# Shaping an antibody against an XRE-family regulator

The starting design is an antibody Fv set against the helix-turn-helix domain of an XRE-family DNA-binding transcriptional regulator from Pseudoxanthomonas.

Target: MVKVSDTLGKRLLQARSASGMTQGELAEAVGITQPSYSALERDISKSTSKIGSLARLLGVDAYWLETGEGAMRRSGLSEALTDYALPPETRRILHSLGKMTERKRKALLELISYSE

Starting design: VH: EVQLVESGGGLVQPGGSLRLSCAASGFTSSSSYVHWVRQAPGKGLEWVAYIILQTGKPYYADSVKGRFTISADTSKNTAYLQMNSLRAEDTAVYYCARNNFFSRYVIERKIYWGQGTLVTVSS VL: DIQMTQSPSSLSASVGDRVTITCRASQSIDDDLAWYQQKPGKAPKLLIYSASILASGVPSRFSGSRSGTDFTLTISSLQPEDFATYYCQQDYKVPRTFGQGTKVEIK

A model of the two together, with the target as the first chain:
């Protein structure tokens, strides 16, 4: 997996790349030109008034997108609460599962489900 | 497990209509994107249409604009391709493909594909 | 529309060979290029996106790179299961376009 970058442009690129949206599709959806969007990804333009719209369409957290701080996704209130409410050792296990390939993760989760 | 199943293909005369369906199961997020990609017999891949499920915003290849309509019913977890005014050159296997995001700790592109459904446009 | 030109159109190689396929965009597309593998009678499978990011579950022998508008897919050590047709696709703007495909045959 590509590591989350330290600029707005790199965070946009990572999020859009994972989403599968083209630059043109994303630009049109938020009401800017594709060259203006490209300038953001290339770190030529350093800010935009469209952070909220971009984050919503890309499925990422607006604060993370703008600042690089906090969780990259708000994949659901229940998932976020689970992370912060869990014991540290359990959080470490969940982080490890997130880094595994999909095949390996599924195999491990099946094993765990049988032990209950 | 994530599965996509296309249906609705078949033989139709030029000028006719068909509606293709792409039924999904095992997806954990309603924030998904659906593509239709077609492949004429013995030919390469051609992108046809794309819909952003979150906004309902559709996009089309020039070759199908005005004749095809992509839509989705999120309550049934199904996307559709309404194909009108069909031409011989629309003959192809039609694949649906869908992206899915799941983990807050991993950002990656995952694309799931259906098996394809054959559309034949012939007199 | 952005044209994607693949080369070669076909190639034959032996198991263990290093295989290189190229794709040229008719204009700048930044890193917005994906590589797909397709076996006969099957749906395409995503190998690489954003020019160089390996998709989940794809063996590490596959890699991608970019030099300007020229993109390269490399298979470092060809395996029998890599017999397939490979397509590049730009996802920089609509309409998304595929290259013509490169058929890889195992000797």
């Amino acid at each position: 997996m590509v590591k989350v970058s330290d600029t707005l442009g790199k965070r946009l690129l990572q999020a859009r790349s994972a989403s599968g949206m083209t630059q043109g599709e994303l630009a049109e959806a938020v009401g800017i030109t594709q060259p203006s969007y490209s300038a953001l990804e290339r770190d030529i333009s350093k800010s935009t008034s469209k952070i909220g719209s971009l984050a919503r369409l890309l499925g990422v957290d607006a604060y993370w997108l703008e600042t690089g701080e906090g969780a990259m996704r708000r994949s659901g209130l229940s998932e976020a609460l689970t992370d912060y409410a869990l014991p540290p050792e359990t959080r470490r296990i969940l982080h490890s599962l997130g880094k595994m390939t999909e095949r390996k993760r599924k195999a491990l989760l099946e094993l765990i489900s049988y032990s209950e | 497990e994530v599965q996509l199943v296309e249906s609705g293909g078949g033989l139709v005369q030029p000028g006719g209509s068909l509606r293709l369906s792409c039924a999904a199961s095992g997806f954990t997020s309603s924030s998904s994107y659906v593509h239709w990609v077609r492949q004429a017999p013995g030919k390469g891949l051609e992108w046809v249409a794309y819909i952003i499920l979150q906004t309902g915003k559709p996009y089309y290849a020039d070759s199908v604009k005005g004749r095809f309509t992509i839509s989705a019913d999120t309550s049934k977890n199904t996307a559709y391709l309404q194909m009108n005014s069909l031409r011989a050159e629309d003959t192809a296997v039609y694949y649906c493909a869908r992206n899915n995001f799941f983990s807050r700790y991993v950002i990656e592109r995952k694309i799931y594909w259906g098996q394809g459904t054959l559309v034949t446009v012939s007199s | 529309d952005i044209q994607m030109t693949q080369s070669p159109s076909s190639l034959s190689a032996s198991v263990g060979d290093r295989v290189t396929i190229t794709c040229r965009a008719s204009q700048s597309i930044d890193d917005d290029l994906a590589w797909y593998q397709q076996k006969p009678g099957k749906a395409p499978k995503l190998l690489i996106y954003s020019a160089s990011i390996l998709a989940s579950g794809v063996p590490s022998r596959f890699s991608g790179s970019r030099s300007g508008t020229d993109f390269t897919l490399t298979i470092s050590s060809l395996q029998p299961e890599d017999f397939a047709t490979y397509y590049c696709q730009q996802d920089y703007k609509v309409p998304r376009t595929f290259g013509q495909g490169t058929k890889v045959e195992i000797k």

Numbering is sequential along each chain. Binder residues are marked VH or VL, and all others belong to the target. Every structure and binding effect here is computed, not measured.

Both chains meet the target's stretch from Gln14 to Glu28. VL Asp32 forms a salt bridge with Arg16, VL Arg96 with Glu25, and VH Lys57 with Glu28, while VH CDR3 reaches toward Met72. Each variant is compared with the template, the best design so far.

## The CDR3 loops

Problem: VL Lys93 only grazes Thr22. What does reversing its charge with K93E do?

Solution: The prediction is about level, and the template stays. Glutamate also just grazes Thr22, so charge here probably matters little.

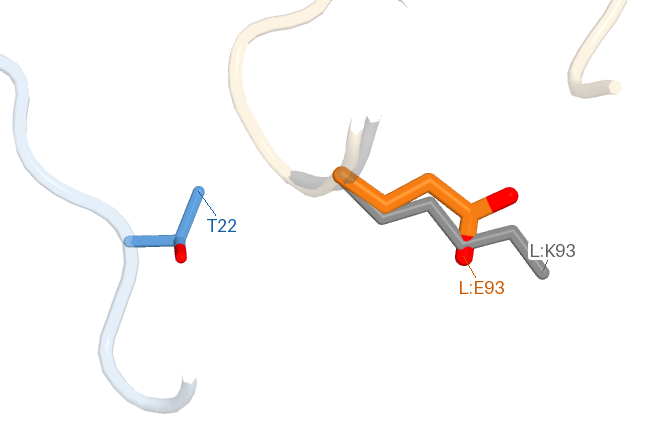
VL K93E near Thr22, with the old side chain gray, the new one orange and target residues blue. Each close-up shows one of several predicted models, with close polar atoms joined by dashes; the text follows the consensus of the predictions, so the two can differ.

Problem: VH Val106 has no steady contact, and VH Ile107 rests against Gln14 and Met72. How do V106Y and I107L fare together?

Solution: The variant comes out ahead in the prediction and becomes the template. The tyrosine meets the target's Arg105 and Leu109. The leucine lies against Gln14, Ala15 and Val60, its backbone hydrogen-bonding to Arg105. Added nonpolar contact may explain the gain, but neither substitution is tested alone.

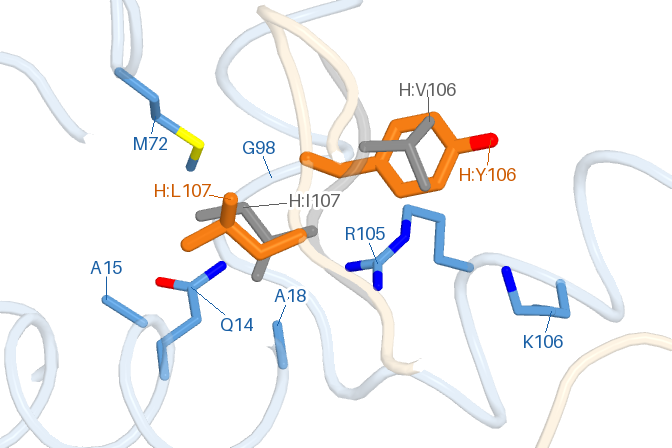
VH V106Y and I107L with Gln14, Ala15, Met72 and Arg105.

Problem: VH Ser103 brushes Arg73, and VL Val94 lies against Glu25. What follows from VH S103F with VL V94L?

Solution: This pair comes out behind in the prediction. The larger side chains find no new partners, while VH Ile52 loses its packing with Met21 and VH Tyr59 with Glu25. The added bulk may disturb these neighbors.

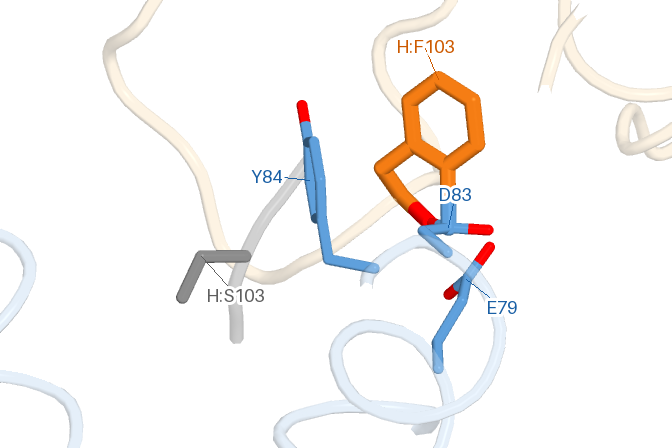
VH S103F with Glu79, Asp83 and Tyr84.

Problem: VH Leu107 sits against Gln14, Ala15 and Val60. How does an aromatic ring, L107F, compare?

Solution: In the prediction, it comes out behind. Phenylalanine additionally reaches Ala18, Trp64, Met72 and Arg73, but VL Tyr49 loses a hydrogen bond to Glu102. The ring may be too bulky here: touching more need not mean fitting better.

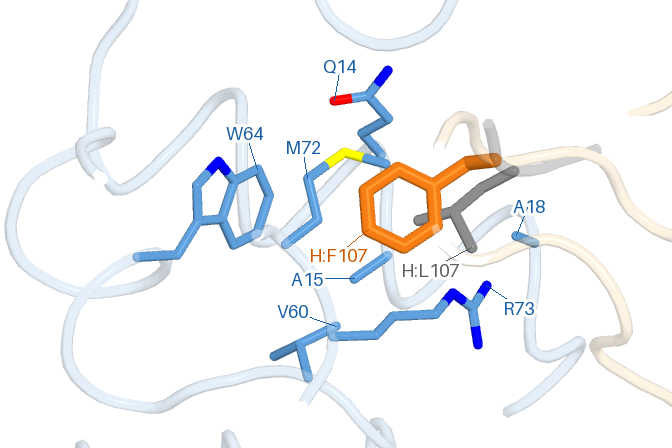
VH L107F among Gln14, Ala15, Val60, Trp64 and Met72.

## Around Ser17 and Glu25

Problem: VH Ser30 has no steady contact, VL Asp32 pairs with Arg16, and VL Ile53 touches Glu102. What happens with VH S30G plus VL D32R and I53V?

Solution: The variant comes out about even in the prediction, leaving the template in place. The glycine finds no partner, and the valine still touches Glu102. The arginine trades the salt bridge for a like charge near Arg16 and a hydrogen bond to Ser17, which VL Ser50 loses. That salt bridge seems dispensable, though the other changes could mask a cost.

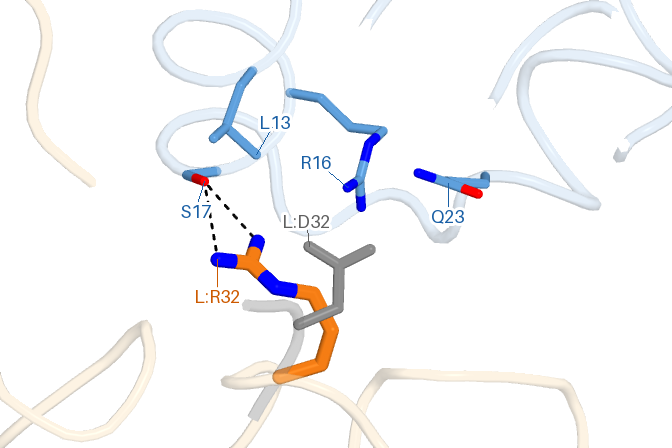
VL D32R beside Arg16, Ser17 and Gln23.

Problem: VL Val94 leans on Glu25. What does V94S do?

Solution: Serine comes out ahead in the prediction and joins the template. It only skims Thr22 and Glu25, so no new bond explains the gain. A small polar group probably suits the charged carboxylate better than a hydrocarbon does.

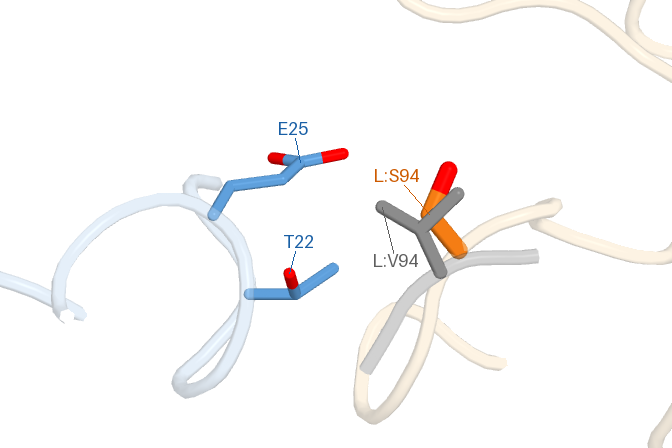
VL V94S beside Thr22 and Glu25.

Problem: VH Tyr59 lies against Glu25 and hydrogen-bonds to Glu28. Framework residue VL Tyr49 touches Ser17 and hydrogen-bonds to Glu102. What comes of VH Y59D with VL Y49R?

Solution: The variant comes out far behind in the prediction, with no reliable placement on the target. Both rings are gone, and the aspartate would face two glutamates. Repulsion is plausible, but either substitution could be responsible.

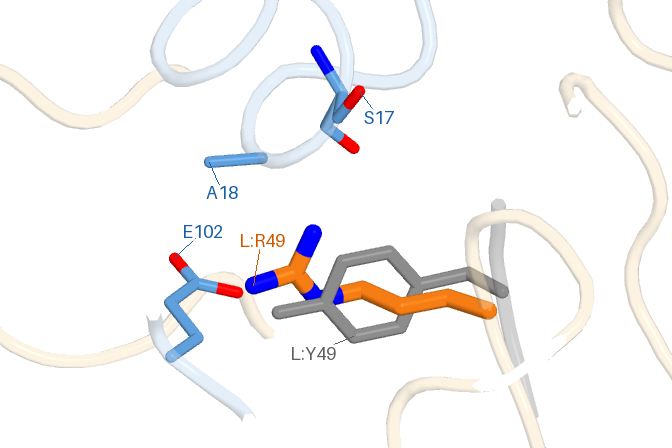
VL Y49R laid onto the template's pose, with Ser17, Ala18 and Glu102.

## The VH face from Ala18 to Arg73

Problem: VH Tyr33 contacts Ser19 and Met21 and hydrogen-bonds to the Leu57 backbone. How does Y33H fare?

Solution: It comes out ahead in the prediction and is carried forward. Histidine keeps only the Met21 contact, and hydrogen bonds to the target's Glu102, Arg105 and Lys106 disappear elsewhere. The contacts do not explain the gain, though a smaller side chain may fit more easily.

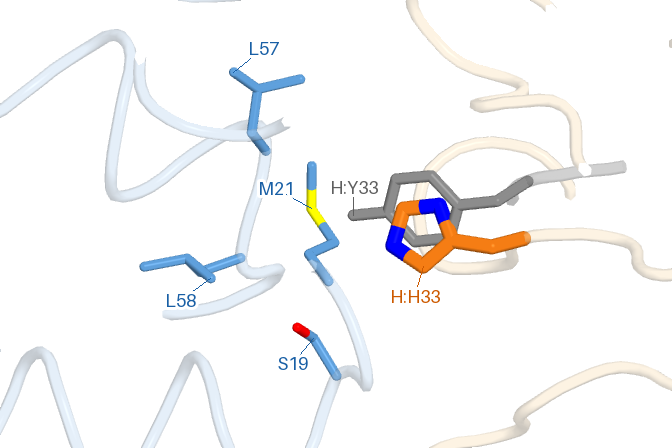
VH Y33H with Ser19, Met21, Leu57 and Leu58.

Problem: VH Glu108 brushes Ala18, while VH Arg109 touches it and hydrogen-bonds to the Ser17 backbone. What do E108W and R109L do?

Solution: Together they come out behind in the prediction. Tryptophan reaches Leu86 and leucine lies against Ser17 and Ala18, but the pose shifts, and VH Asn99 loses its bond to the Ser19 backbone. Nonpolar contact may be a poor replacement for these backbone bonds.

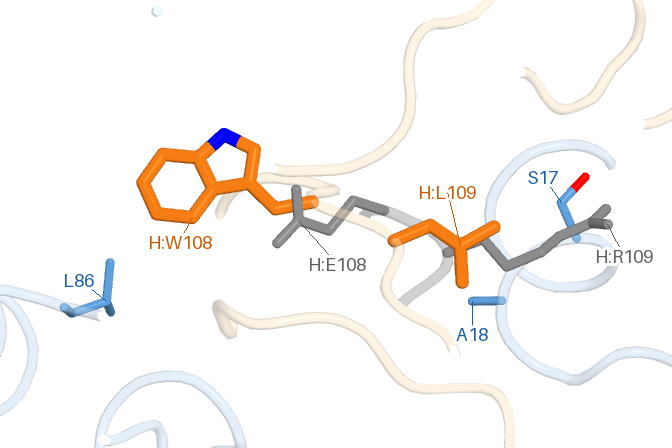
VH E108W and R109L with Ser17, Ala18 and Leu86.

Problem: VH Tyr105 rests on the target's Leu94, and VH Leu107 now nestles among Gln14, Ala15, Val60, Trp64 and Arg73. What is the effect of Y105D with L107T?

Solution: The prediction has this variant coming out behind. The pose moves, aspartate has no steady partner, and threonine merely skims Gln14, Ala18 and Met72. Lost hydrophobic packing at either position, or both, is the likely cause.

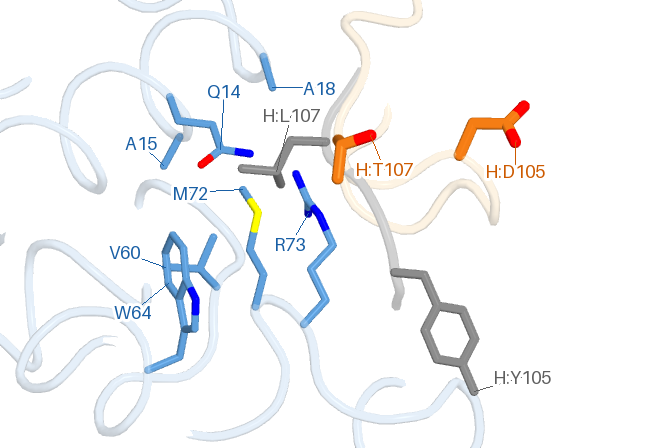
VH Y105D and L107T with Gln14, Ala15, Val60 and Trp64.

Problem: VH Tyr50 touches Glu25, while VH Arg104 touches Ser75 and shares a backbone hydrogen bond with Met72. Where do Y50N and R104Q land?

Solution: They come out roughly level in the prediction and are not kept. Asparagine hydrogen-bonds to Glu25 and glutamine lies against Arg73, perhaps making up for what is lost.

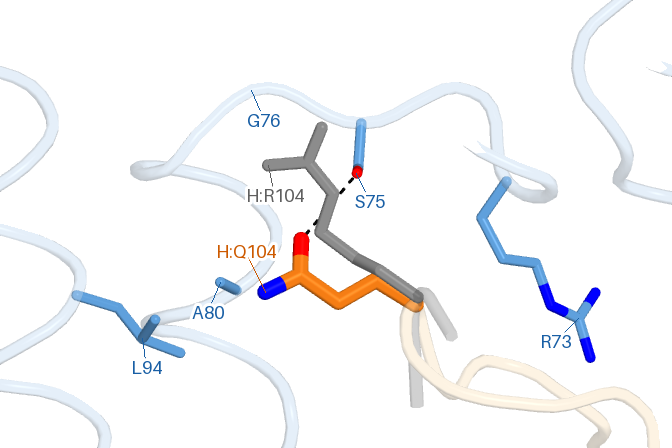
VH R104Q with Arg73, Ser75 and Gly76.

Problem: VH Ser103 grazes Arg73, VH Arg104 contacts Met72 and Ser75, and VH Tyr106 now only brushes Met72. What about S103F, R104Y and Y106S together?

Solution: The prediction changes little, and the template stands. The pose shifts, all the new residues touch Arg73 lightly, and VH Tyr105 and VH Leu107 lose some packing. This part of the loop appears tolerant.

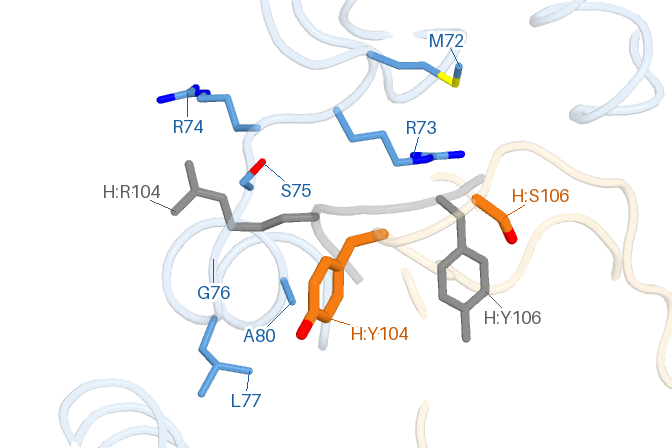
VH R104Y and Y106S with Met72, Arg73, Gly76 and Leu77.

Problem: VH His33 contacts Met21, VH Thr55 skims Leu57, and VH Phe102 skims Arg73. How do H33N, T55I and F102M fare?

Solution: The trio comes out ahead in the prediction and becomes the template. Asparagine hydrogen-bonds to the Ser19 backbone, isoleucine settles against Ala29 and Leu57, and methionine against Leu58 and Gly59. VH Tyr50 also gains a bond to Glu25, and VH Asn99 one to the Ala18 backbone. Matching polar groups to backbone and aliphatic groups to leucines probably helps, though the credit cannot be divided.

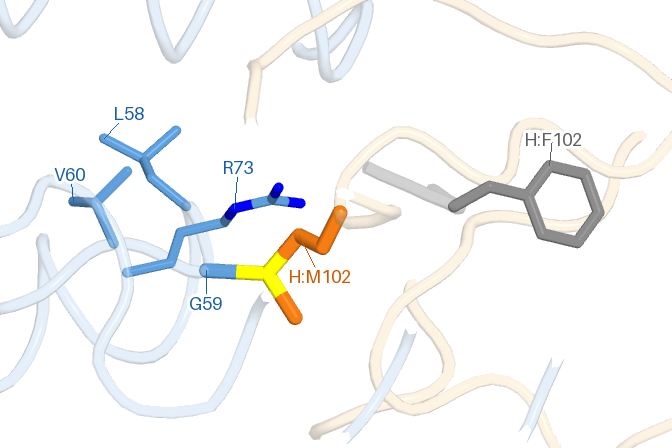
VH F102M with Leu58, Gly59, Val60 and Arg73.

Problem: VH Val34 has no steady contact, and VH Met102 covers Leu58 and Gly59. What follows from V34T with M102P?

Solution: In the prediction, the pair comes out behind. Threonine finds no partner, and proline gives up the packing for a backbone hydrogen bond to Arg73. The newly gained bonds to Ala18, Ser19 and Glu25 vanish. Proline may reshape the loop, or threonine may unsettle neighboring VH Asn33.

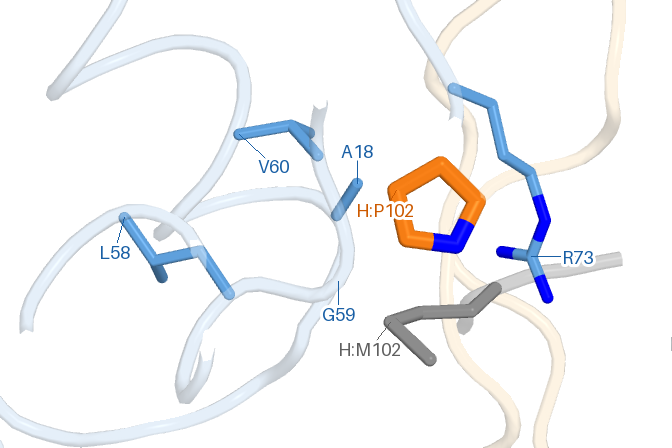
VH M102P with Ala18, Leu58, Gly59 and Arg73.

## The Glu25 site and the rim

Problem: In this template, VL Ser94 hydrogen-bonds to Glu25. What does S94L do?

Solution: Leucine comes out behind in the prediction. It presses against Glu25 without bonding to it, VH Tyr50 loses its own bond there, and VH Ile55 leaves Ala29. Like the valine and leucine results earlier, this suggests that Glu25 prefers a small polar neighbor.

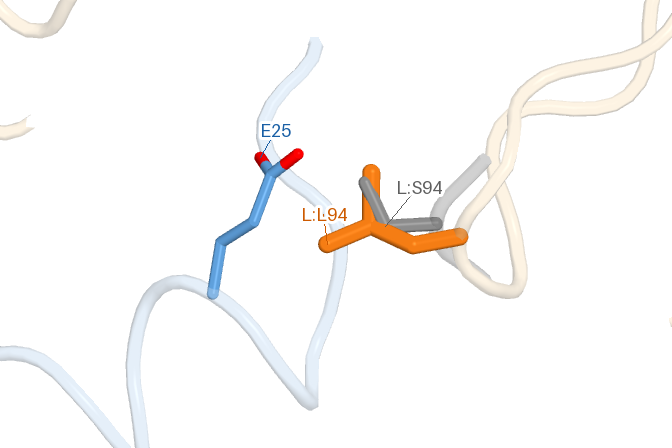
VL S94L beside Glu25.

Problem: VH Ser30 has no lasting contact with the target. How does S30R compare?

Solution: It comes out about even in the prediction and is not adopted. Arginine finds no steady partner either, so the position probably lies outside the interface, although VH CDR3 gains contacts with the target's Lys106 and Leu109.

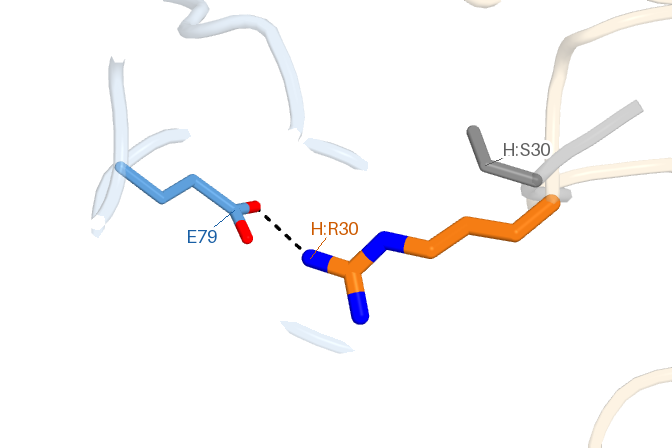
VH S30R with Glu79.

Problem: VH Ser103 now hydrogen-bonds through its backbone to Arg73. What happens with S103I?

Solution: The prediction is essentially level, and serine stays. Isoleucine keeps the same bond, which presumably needs no particular side chain.

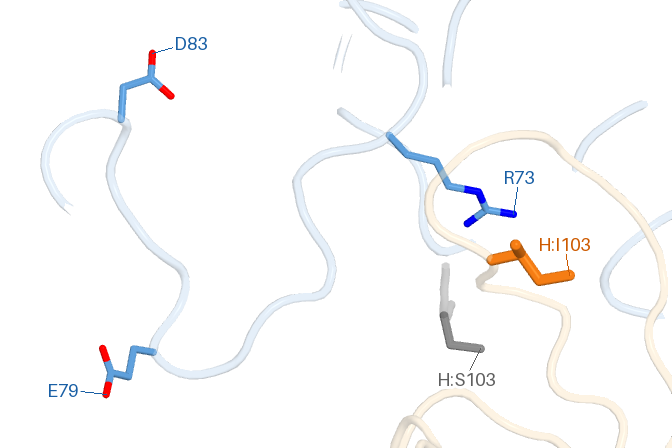
VH S103I with Arg73, Glu79 and Asp83.

## What the target wants

The best design carries VH Y33N, T55I, F102M, V106Y and I107L, plus VL V94S. It comes out far ahead of the start in the prediction, with a confidently modelled interface.

Final design: VH: EVQLVESGGGLVQPGGSLRLSCAASGFTSSSSNVHWVRQAPGKGLEWVAYIILQIGKPYYADSVKGRFTISADTSKNTAYLQMNSLRAEDTAVYYCARNNFMSRYYLERKIYWGQGTLVTVSS VL: DIQMTQSPSSLSASVGDRVTITCRASQSIDDDLAWYQQKPGKAPKLLIYSASILASGVPSRFSGSRSGTDFTLTISSLQPEDFATYYCQQDYKSPRTFGQGTKVEIK

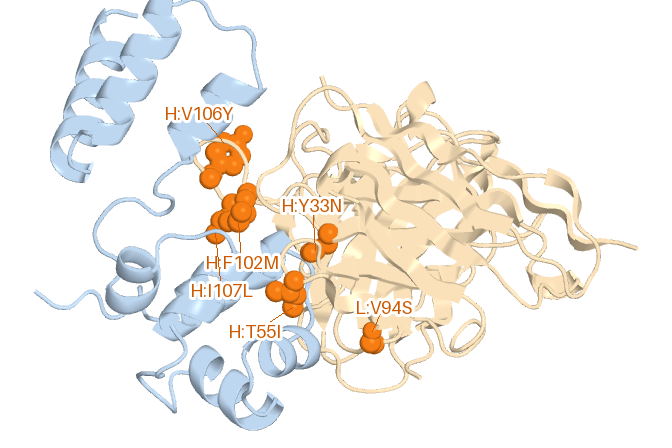
The whole final complex, with the target pale blue, the binder pale orange and side chains that differ from the start as orange spheres.

The predictions favor polar side chains that hydrogen-bond to the backbone from Ser17 to Gly20, supplied by VH Asn33, VH Asn99, VH Arg109 and VL Arg96. At Glu25 and Glu28 they favor hydrogen-bond donors and positive charge: a small VL Ser94, alongside VL Arg96, VH Tyr50, VH Lys57 and VH Tyr59.

On the nonpolar patches, they favor medium-sized aliphatic residues: VH Leu107 by Ala15 and Val60, VH Ile55 by Leu57, and VH Met102 by Leu58, though these all arrived with other substitutions. VH positions 30, 103 and 104 and VL position 93 look permissive.

The predictions argue against hydrophobic bulk at VL position 94 and phenylalanine at VH position 107. They also disfavor the tested pairs that strip packing from VH CDR3, put proline in it or remove VH Arg109. The heaviest predicted penalty comes from replacing both VH Tyr59 and VL Tyr49 with charged residues.